Designing a minibinder for bacterial PyrR

The target is the bifunctional protein PyrR: MSEELPKNIMDAAALKRTVERMAHEILETEGGAEGLALIGVVRKGDYLAARLKTVIDRVEGVTVPLGRLDITLYRDDLGRSGSSPVVRKTQIPFDITGKTIVLVDDVLFTGRTTRAALDAIMDYGRPRAIRFAALIDRGNRELPIQPDFTGMKVKTGRGERVMVELSEDGLEDSVYLMNAKAGWIPGED

The starting binder is: SEREELEIRFMQLAREVIRNPGILGPDADEALEALFDIQNGEFLDATIEDEYDALNALIKSIKDEKLREERQKEFDEIYNKFFPDQ

Folding the sequences together gives this model.
């Protein structure tokens, strides 16, 4: 039987419970919040990292450092005009050296984005360790990368895409599958 | 910030177009897949301009002229503010 898309995977209540479970798993595995910091990958990983921080801070009675990492590429390294640069959203306002960093993203797919994020973090210091938390693991790895903390594993077929919608973007919290046809290359018509 | 607000508006516009693929003409499938793939990080070397270009292509493929013009107006406003020196 074929599955119809879009297919809802998580509603808002399920997403909330999943984030809370992941926060408790992080604390249990790391033995508390000492030396812990969170870095979310823009887009959506930064929102999820902030939500995880809220839970962890409340449970442990602490303030865990939070950063966000933006690995967005721009067509022009100097911005469009050279006089009005596009501001990168990376903000890591703490020393990562010696900390256990939990890198947070919304969807783990091939692993390519995760590898790029890991490389970029190392420019900011020498963390003691980096852990990876993904809300959704959709499979289809092209690199030997696995999350240390997973919200949900979702087997996806060719042409399926996982969509994560969050209230920080003015949308209702949800995770769902969509169908898309591969093959479009920007600039080709 | 203004940039964050523009990105929120972009994501909402993209959702309105992506969730309703029946509004799109028959040449839209490739742009739809490109936008999904860029947003899911599948095209690591894609730029933010490539993402905006993919959504613009989708909007231009909307079958209904009135809806297409409405979406195009919102896109142009976001685009011009996000890339102000073009």
């Amino acid at each position: 039987m074929s599955e119809e898309l879009p297919k809802n995977i998580m509603d808002a209540a399920a997403l909330k419970r999943t984030v809370e479970r992941m926060a408790h798993e992080i604390l249990e595995t790391e033995g508390g919040a000492e030396g812990l910091a969170l870095i979310g990958v823009v887009r959506k990983g930064d929102y999820l990292a902030a939500r995880l921080k809220t839970v962890i801070d409340r449970v442990e009675g602490v303030t865990v450092p939070l950063g966000r990492l933006d690995i967005t590429l721009y067509r022009d390294d100097l911005g469009r005009s050279g006089s009005s640069p596009v501001v990168r959203k990376t903000q890591i306002p703490f020393d990562i050296t010696g900390k256990t960093i939990v890198l947070v993203d919304d969807v783990l797919f091939t692993g390519r984005t995760t590898r790029a994020a890991l490389d970029a973090i190392m420019d900011y210091g020498r963390p003691r360790a980096i852990r990876f938390a993904a809300l959704i693991d959709r499979g289809n790895r092209e690199l030997p990368i696995q999350p240390d903390f997973t919200g949900m594993k979702v087997k996806t077929g060719r042409g399926e895409r996982v969509m994560v919608e969050l209230s920080e973007d003015g949308l209702e919290d949800s995770v769902y599958l969509m169908n898309a046809k591969a093959g479009w290359i920007p600039g080709e018509d | 910030s203004e940039r964050e607000e523009l990105e929120i508006r972009f994501m909402q516009l993209a959702r309105e177009v992506i969730r309703n693929p029946g509004i799109l003409g028959p040449d839209a499938d490739e742009a739809l897949e490109a936008l999904f793939d860029i947003q899911n990080g599948e095209f690591l070397d894609a730029t933010i301009e490539d993402e905006y270009d993919a959504l613009n292509a989708l909007i231009k493929s909307i079958k209904d002229e009135k809806l297409r013009e409405e979406r195009q107006k919102e896109f142009d406003e976001i685009y011009n503010k996000f890339f102000p020196d073009q």

The site spans strands and loops. The binder's first helix lies along the target's Glu165, Asp169, Leu171 and Tyr176, and its second crosses the target's Arg161, Met163 and Met178. The next loop and third helix reach the target's Phe109, Leu73 and Arg43. All structures and binding outcomes here are computed predictions, and none has been measured. Each mutant is compared with the parent sequence, the best design up to that point.

1. Is a mutant changing aspartate 29 to tyrosine and phenylalanine 36 to methionine predicted to lose affinity? No, it gains affinity, and becomes the parent sequence. In the binder's second helix, Tyr29 keeps the contact with the target's Lys181, while Met36 takes over the ring's place against the target's Arg161, Met163, Met178 and Ala180. Flexible methionine may fit this largely nonpolar patch better, but the binder also shifts, and neither swap is tested alone.

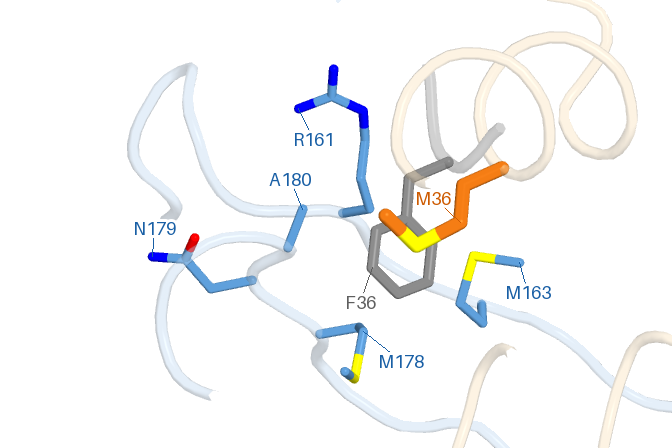
Phenylalanine 36 to methionine beside the target's Arg161, Met163, Met178 and Ala180, with the old side chain gray, the new one orange and target residues blue. These views use one predicted model apiece and draw its polar contacts as dashes; the discussion ignores those that don't recur across predictions.

2. What happens to predicted binding with methionine 36 to phenylalanine and aspartate 53 to lysine? It deteriorates sharply. The binder's Phe36 meets the same partners as methionine, and position 53 stays off the interface, but hydrogen bonds to the target's Ser174 and Val162 backbone vanish. This fits a preference for methionine, although the charge reversal could contribute.

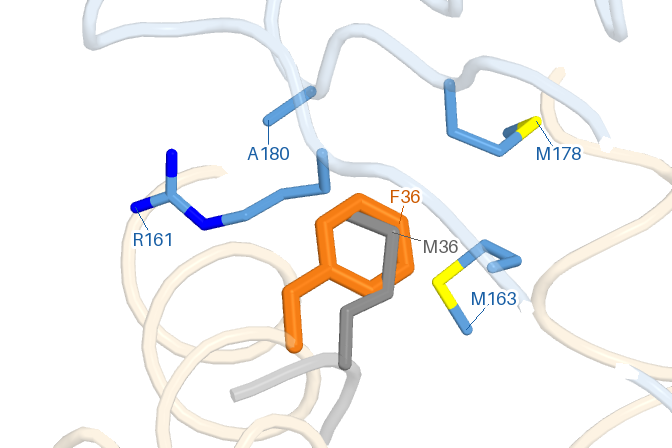
Methionine 36 to phenylalanine among the target's Arg161, Met163, Met178 and Ala180.

3. Do isoleucine 8 to lysine and glycine 41 to lysine render the binder less effective? No, it is predicted to be far more effective, and both swaps are kept. The binder's Lys41 retains glycine's backbone hydrogen bond to the target's Thr113. It adds packing on the target's Val41 and Val42, a hydrogen bond to the Arg43 backbone, and salt bridges with Asp105 and Asp106. Lysine suits such a pocket, with a greasy stem and a positive tip. The binder's Lys8, against the target's Asp169 and Gly170, may also help.

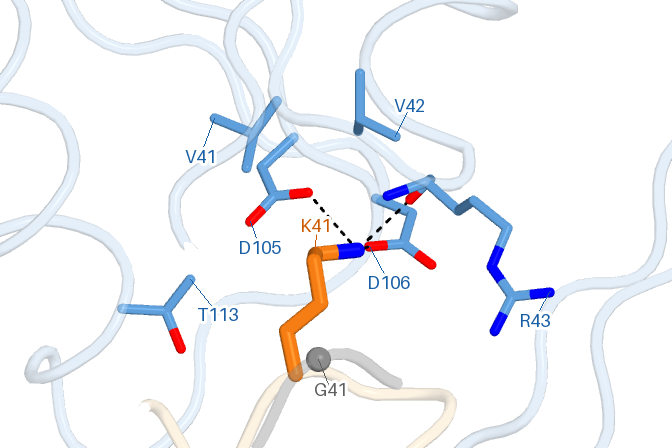
Glycine 41 to lysine with the target's Val41, Val42, Arg43, Asp105, Asp106 and Thr113.

4. Would the binder bind better or worse after arginine 3 to isoleucine, lysine 8 to tyrosine and arginine 15 to phenylalanine? Much worse, the prediction says. The binder's Arg15 had packed on the target's Leu171 and formed a salt bridge with Glu165. Now the binder sits differently, with Phe15 on the target's Arg115 and Ile145, Tyr8 on Pro144, and Ile3 free. Stripping these positive charges may unmoor the first helix from its acidic surface.

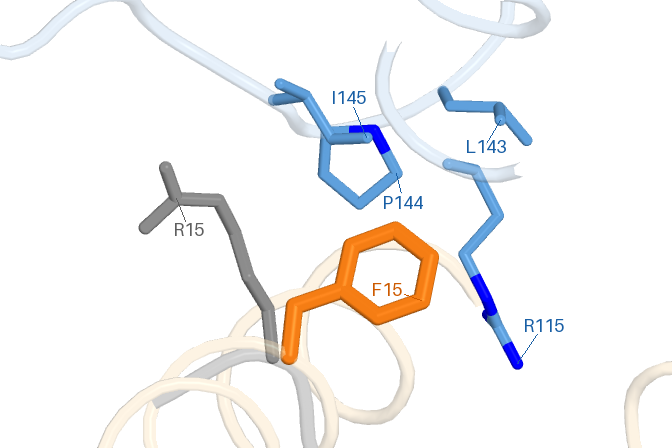
Arginine 15 to phenylalanine near the target's Arg115, Pro144 and Ile145, with the old binder laid onto the new pose.

5. Are isoleucine 18 to glutamate, glutamine 39 to glutamate and leucine 44 to valine likely to strengthen binding? No, they probably weaken it greatly. The binder's shorter Val44 trades the target's Ile71 and Ala116 for Arg112. Both new glutamates only graze the target, but they put charge near its Met163, which may be costly.

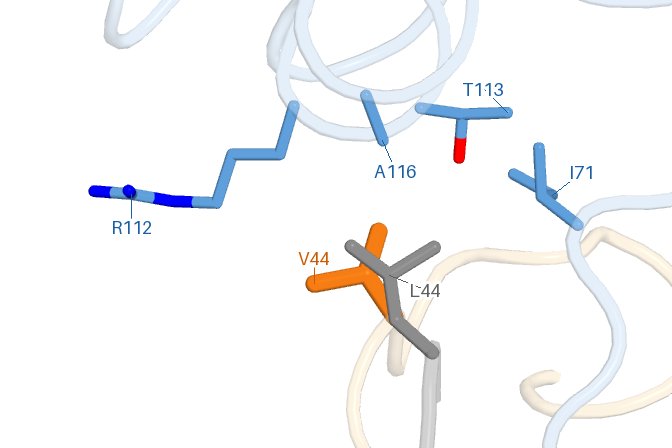
Leucine 44 to valine near the target's Ile71, Arg112 and Ala116.

6. Does a mutant with arginine 15 to tyrosine and glutamine 39 to tyrosine lose affinity? Yes, a great deal is predicted to be lost. The binder cannot be placed reliably, so its new contacts are unknown. Tyrosine cannot replace the salt bridge to the target's Glu165, and a ring at binder position 39 might crowd the target's Lys44 and Met163.

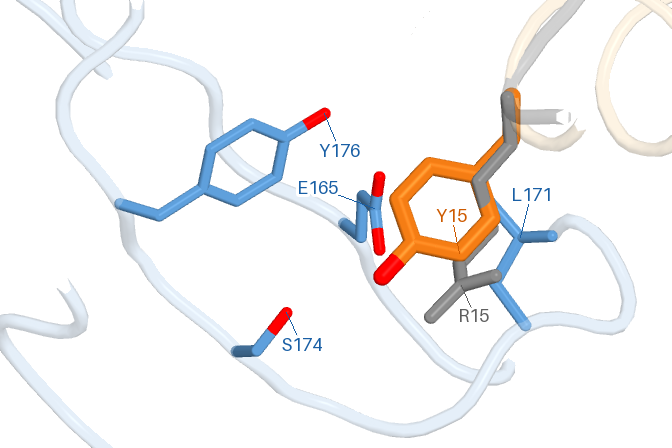
Arginine 15 to tyrosine near the target's Glu165 and Leu171, with the mutant laid onto the parent's pose.

7. What happens when the binder carries proline 21 to leucine and glutamate 51 to glutamine? Binding probably deteriorates severely, and no trustworthy complex emerges. In the parent sequence, loop residue Pro21 rests on the target's Met178, and Glu51 pairs with the target's Arg43. The swaps remove a backbone constraint and a charge, and either could matter.

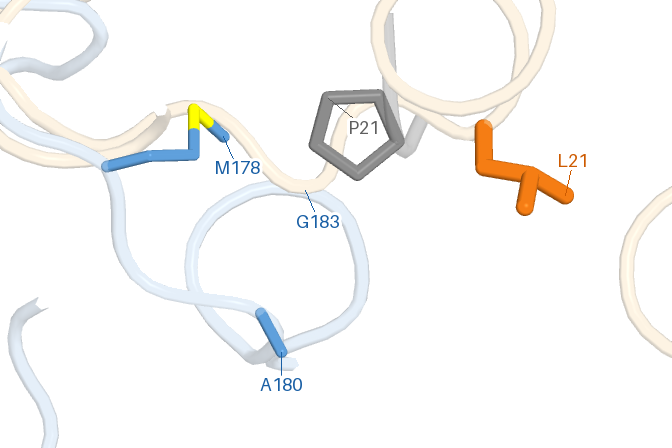
Proline 21 to leucine near the target's Met178 and Gly183, with the mutant laid onto the parent's pose.

8. Do proline 21 to valine, glycine 22 to serine and alanine 46 to leucine make the binder less effective? Yes, far less in the prediction. The binder's Val21 still meets the target's Met178, while positions 22 and 46 offer little contact before or after. The contacts hardly explain so large a drop; proline may be needed to shape the loop.

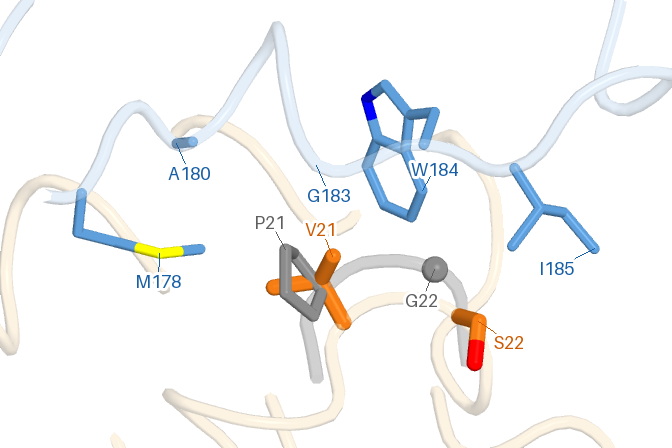
Proline 21 to valine and glycine 22 to serine near the target's Met178, Gly183 and Trp184.

9. Would binding be better or worse after glutamate 33 to arginine and aspartate 37 to asparagine? Worse, according to the model. Both binder acids had formed salt bridges with the target's Arg161. Asn37 keeps only a hydrogen bond, Arg33 loses that partner, and the binder shifts. This arginine seems to want negative neighbours.

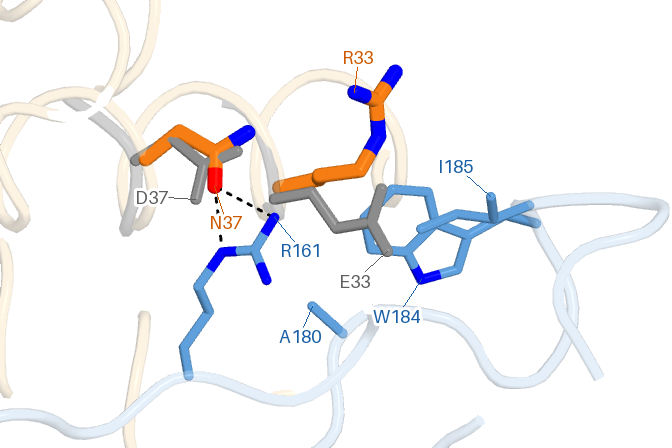
Glutamate 33 to arginine and aspartate 37 to asparagine near the target's Arg161 and Ala180.

10. Are glutamate 7 to tyrosine, glycine 22 to glutamine and isoleucine 48 to proline likely to strengthen binding? Yes, likely, and this mutant becomes the parent sequence. The binder's Tyr7 hydrogen-bonds to the target's Arg43, where glutamate only brushed Lys89, and Gln22 reaches the target's Trp184. Binder position 48 moves from the target's Val86 to Pro85, joined by the binder's Tyr52 and Phe83. Rings pack well on proline, but the credit cannot be divided among the swaps.

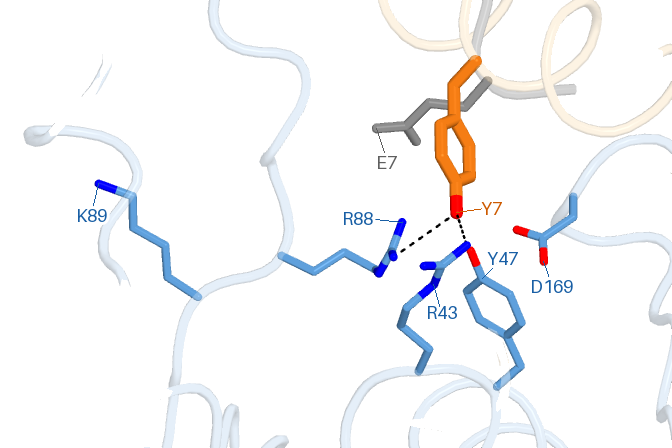
Glutamate 7 to tyrosine near the target's Arg43, Tyr47 and Lys89.

11. Is affinity predicted to fall with arginine 15 to leucine, proline 21 to glutamine and leucine 32 to lysine? Yes, steeply. The binder's Leu15 still packs on the target's Glu165 and Leu171 but cannot form the salt bridge, and Gln21 keeps the target's Met178 but loses Gly183. The binder's Lys32 gains a hydrogen bond to the target's Asn179 backbone, apparently too little to compensate.

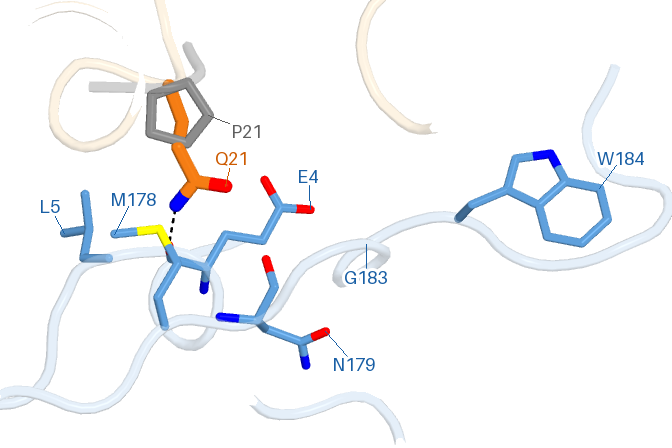
Proline 21 to glutamine near the target's Met178 and Gly183.

12. What happens to binding with arginine 15 to proline, arginine 19 to valine and alanine 28 to aspartate? It probably deteriorates badly. Both binder arginines had paired with the target's Glu165, and Arg19 also hydrogen-bonded to the target's Ser174. Their replacements offer only packing, and proline may distort the helix. Binder position 28 stays clear of the target.

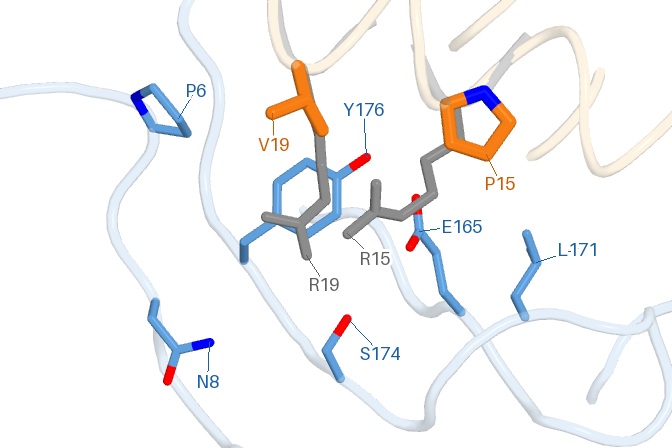
Arginine 19 to valine and arginine 15 to proline near the target's Glu165, Leu171, Ser174 and Tyr176.

13. Do lysine 8 to aspartate and phenylalanine 82 to isoleucine render the binder less effective? Yes, it is expected to be less effective. The binder's Asp8 sits beside the target's Asp169, where like charges should repel. Its Ile82 still touches the target's Pro85, but its Tyr52 no longer does.

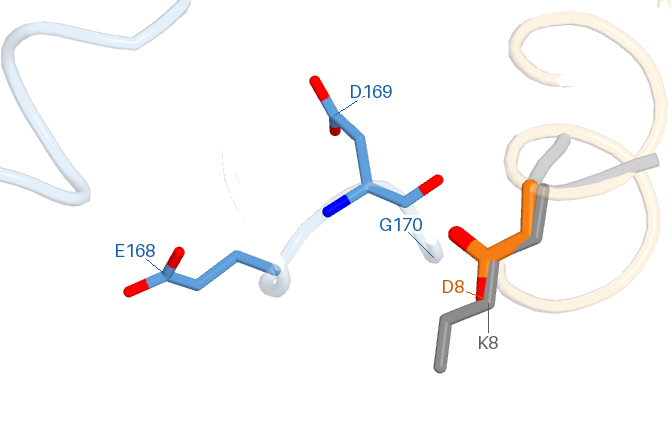
Lysine 8 to aspartate beside the target's Glu168, Asp169 and Gly170.

14. Would the binder bind better or worse after glutamate 42 to lysine and phenylalanine 82 to glutamate? Worse, the model suggests. Binder position 42 gives up packing on the target's Phe109 and brings a positive charge close to Arg161. The binder's Glu82 lies on the target's Val86 instead of Pro85, and its Tyr52 also leaves that proline. Repulsion and lost ring packing may both count.

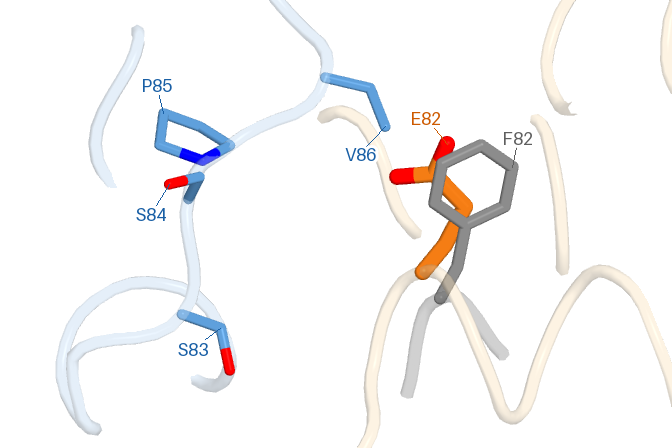
Phenylalanine 82 to glutamate near the target's Pro85 and Val86.

15. Are lysine 8 to phenylalanine, arginine 19 to phenylalanine and leucine 44 to alanine likely to strengthen binding? No, they probably weaken it considerably. The binder's Phe19 packs on the target's Pro6, Tyr176 and Met178 but forfeits the bonds to Glu165 and Ser174. Its Phe8 keeps lysine's neighbours without the charge, and its Ala44 loses packing on the target's Ile71 and backbone pairing with Leu73. Added rings seem a poor trade for these interactions.

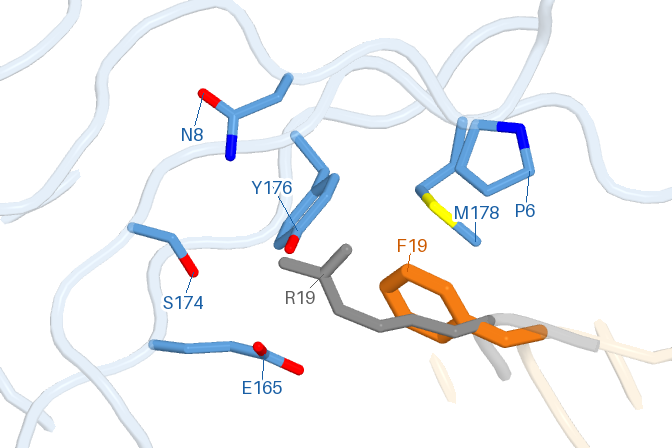
Arginine 19 to phenylalanine among the target's Pro6, Glu165, Ser174, Tyr176 and Met178.

16. Does a mutant with glutamine 12 to asparagine and aspartate 37 to glutamate lose affinity? Yes, a loss is predicted. The binder's Asn12 keeps the hydrogen bond to the target's Gly170 backbone, and Glu37 keeps the salt bridge to the target's Arg161. That arginine gains the binder's Glu42 as a partner but loses packing from Glu33. The contacts give no clear cause, though side-chain length may matter.

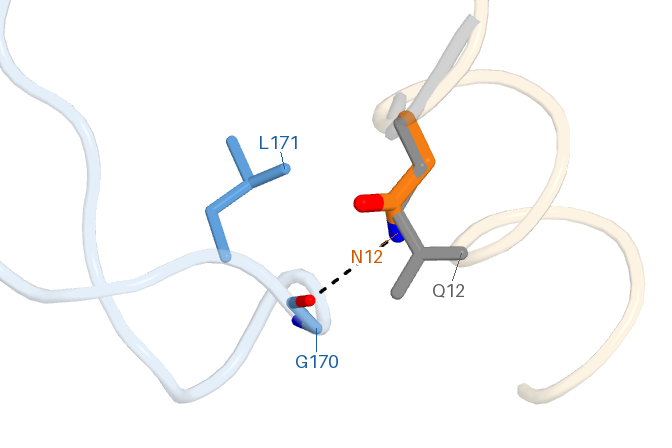
Glutamine 12 to asparagine beside the target's Gly170 and Leu171.

17. What happens to binding with arginine 3 to phenylalanine, lysine 8 to arginine and leucine 32 to phenylalanine? It probably deteriorates. Binder position 3 loses its hydrogen bond to the target's Ser84 backbone, while Arg8 adds one to the target's Glu168 backbone. The binder's Phe32 leaves the target's Ala180 for Met178 and Trp184, and its Met36 also loses Ala180, so the larger ring may disturb that patch.

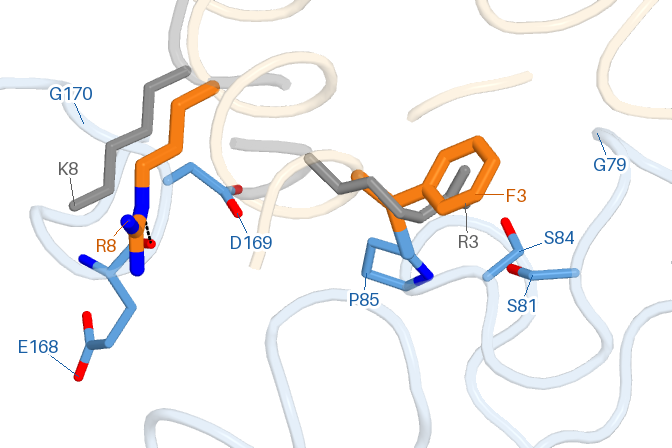
Arginine 3 to phenylalanine and lysine 8 to arginine near the target's Ser84, Glu168 and Asp169.

18. Do arginine 19 to glutamine and leucine 32 to tyrosine make the binder less effective? Yes, much less by prediction. The binder's Gln19 hydrogen-bonds to the target's Tyr176 but gives up Glu165 and Ser174. Its Tyr32 adds the target's Trp184, while its Ile18 and Pro21 lose packing on the target's Tyr176 and Met178. Polarity alone seems an inadequate substitute for arginine's charge and reach.

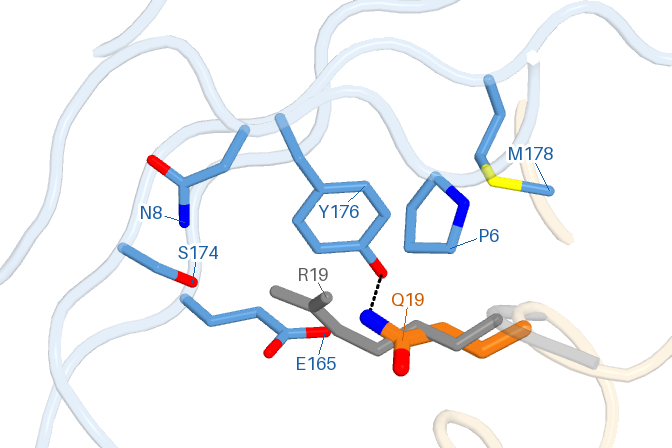
Arginine 19 to glutamine near the target's Glu165, Ser174 and Tyr176.

The best design is mutant 10, which also carries the swaps of mutants 1 and 3 and is predicted to bind far better than the start: SEREELYKRFMQLAREVIRNPQILGPDAYEALEALMDIQNKEFLDATPEDEYDALNALIKSIKDEKLREERQKEFDEIYNKFFPDQ

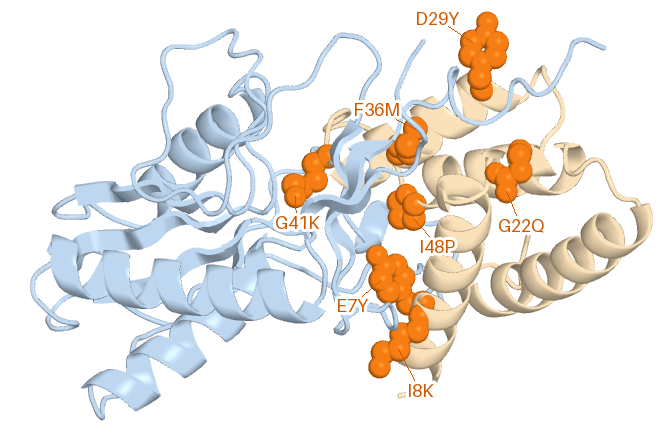
The final complex, with the target pale blue, the binder pale orange and side chains that differ from the start as orange spheres.

What does this target want? Since the swaps come in groups, the preferences for single positions are inferences. The predictions favor positive side chains facing its acids: binder Lys41 in the Asp105 and Asp106 pocket, Arg15 and Arg19 at Glu165, and Lys8 beside Asp169. They favor negative ones facing its arginines: binder Glu33 and Asp37 at Arg161, and Glu51 at Arg43, which Tyr7 also reaches. For packing, they favor binder Met36 and Pro21 on the target's Met178, Leu32 on Ala180, Leu44 on Ile71, Tyr29 and Gln22 on Trp184, and Pro48, Tyr52 and Phe82 around Pro85.

The predictions discourage replacing binder Arg15, Arg19 or Pro21, as every mutant that does so fares far worse. They also argue against like charges near the target's Asp169 or Arg161, rings at binder positions 8, 32 and 36, and a shorter side chain at binder position 44.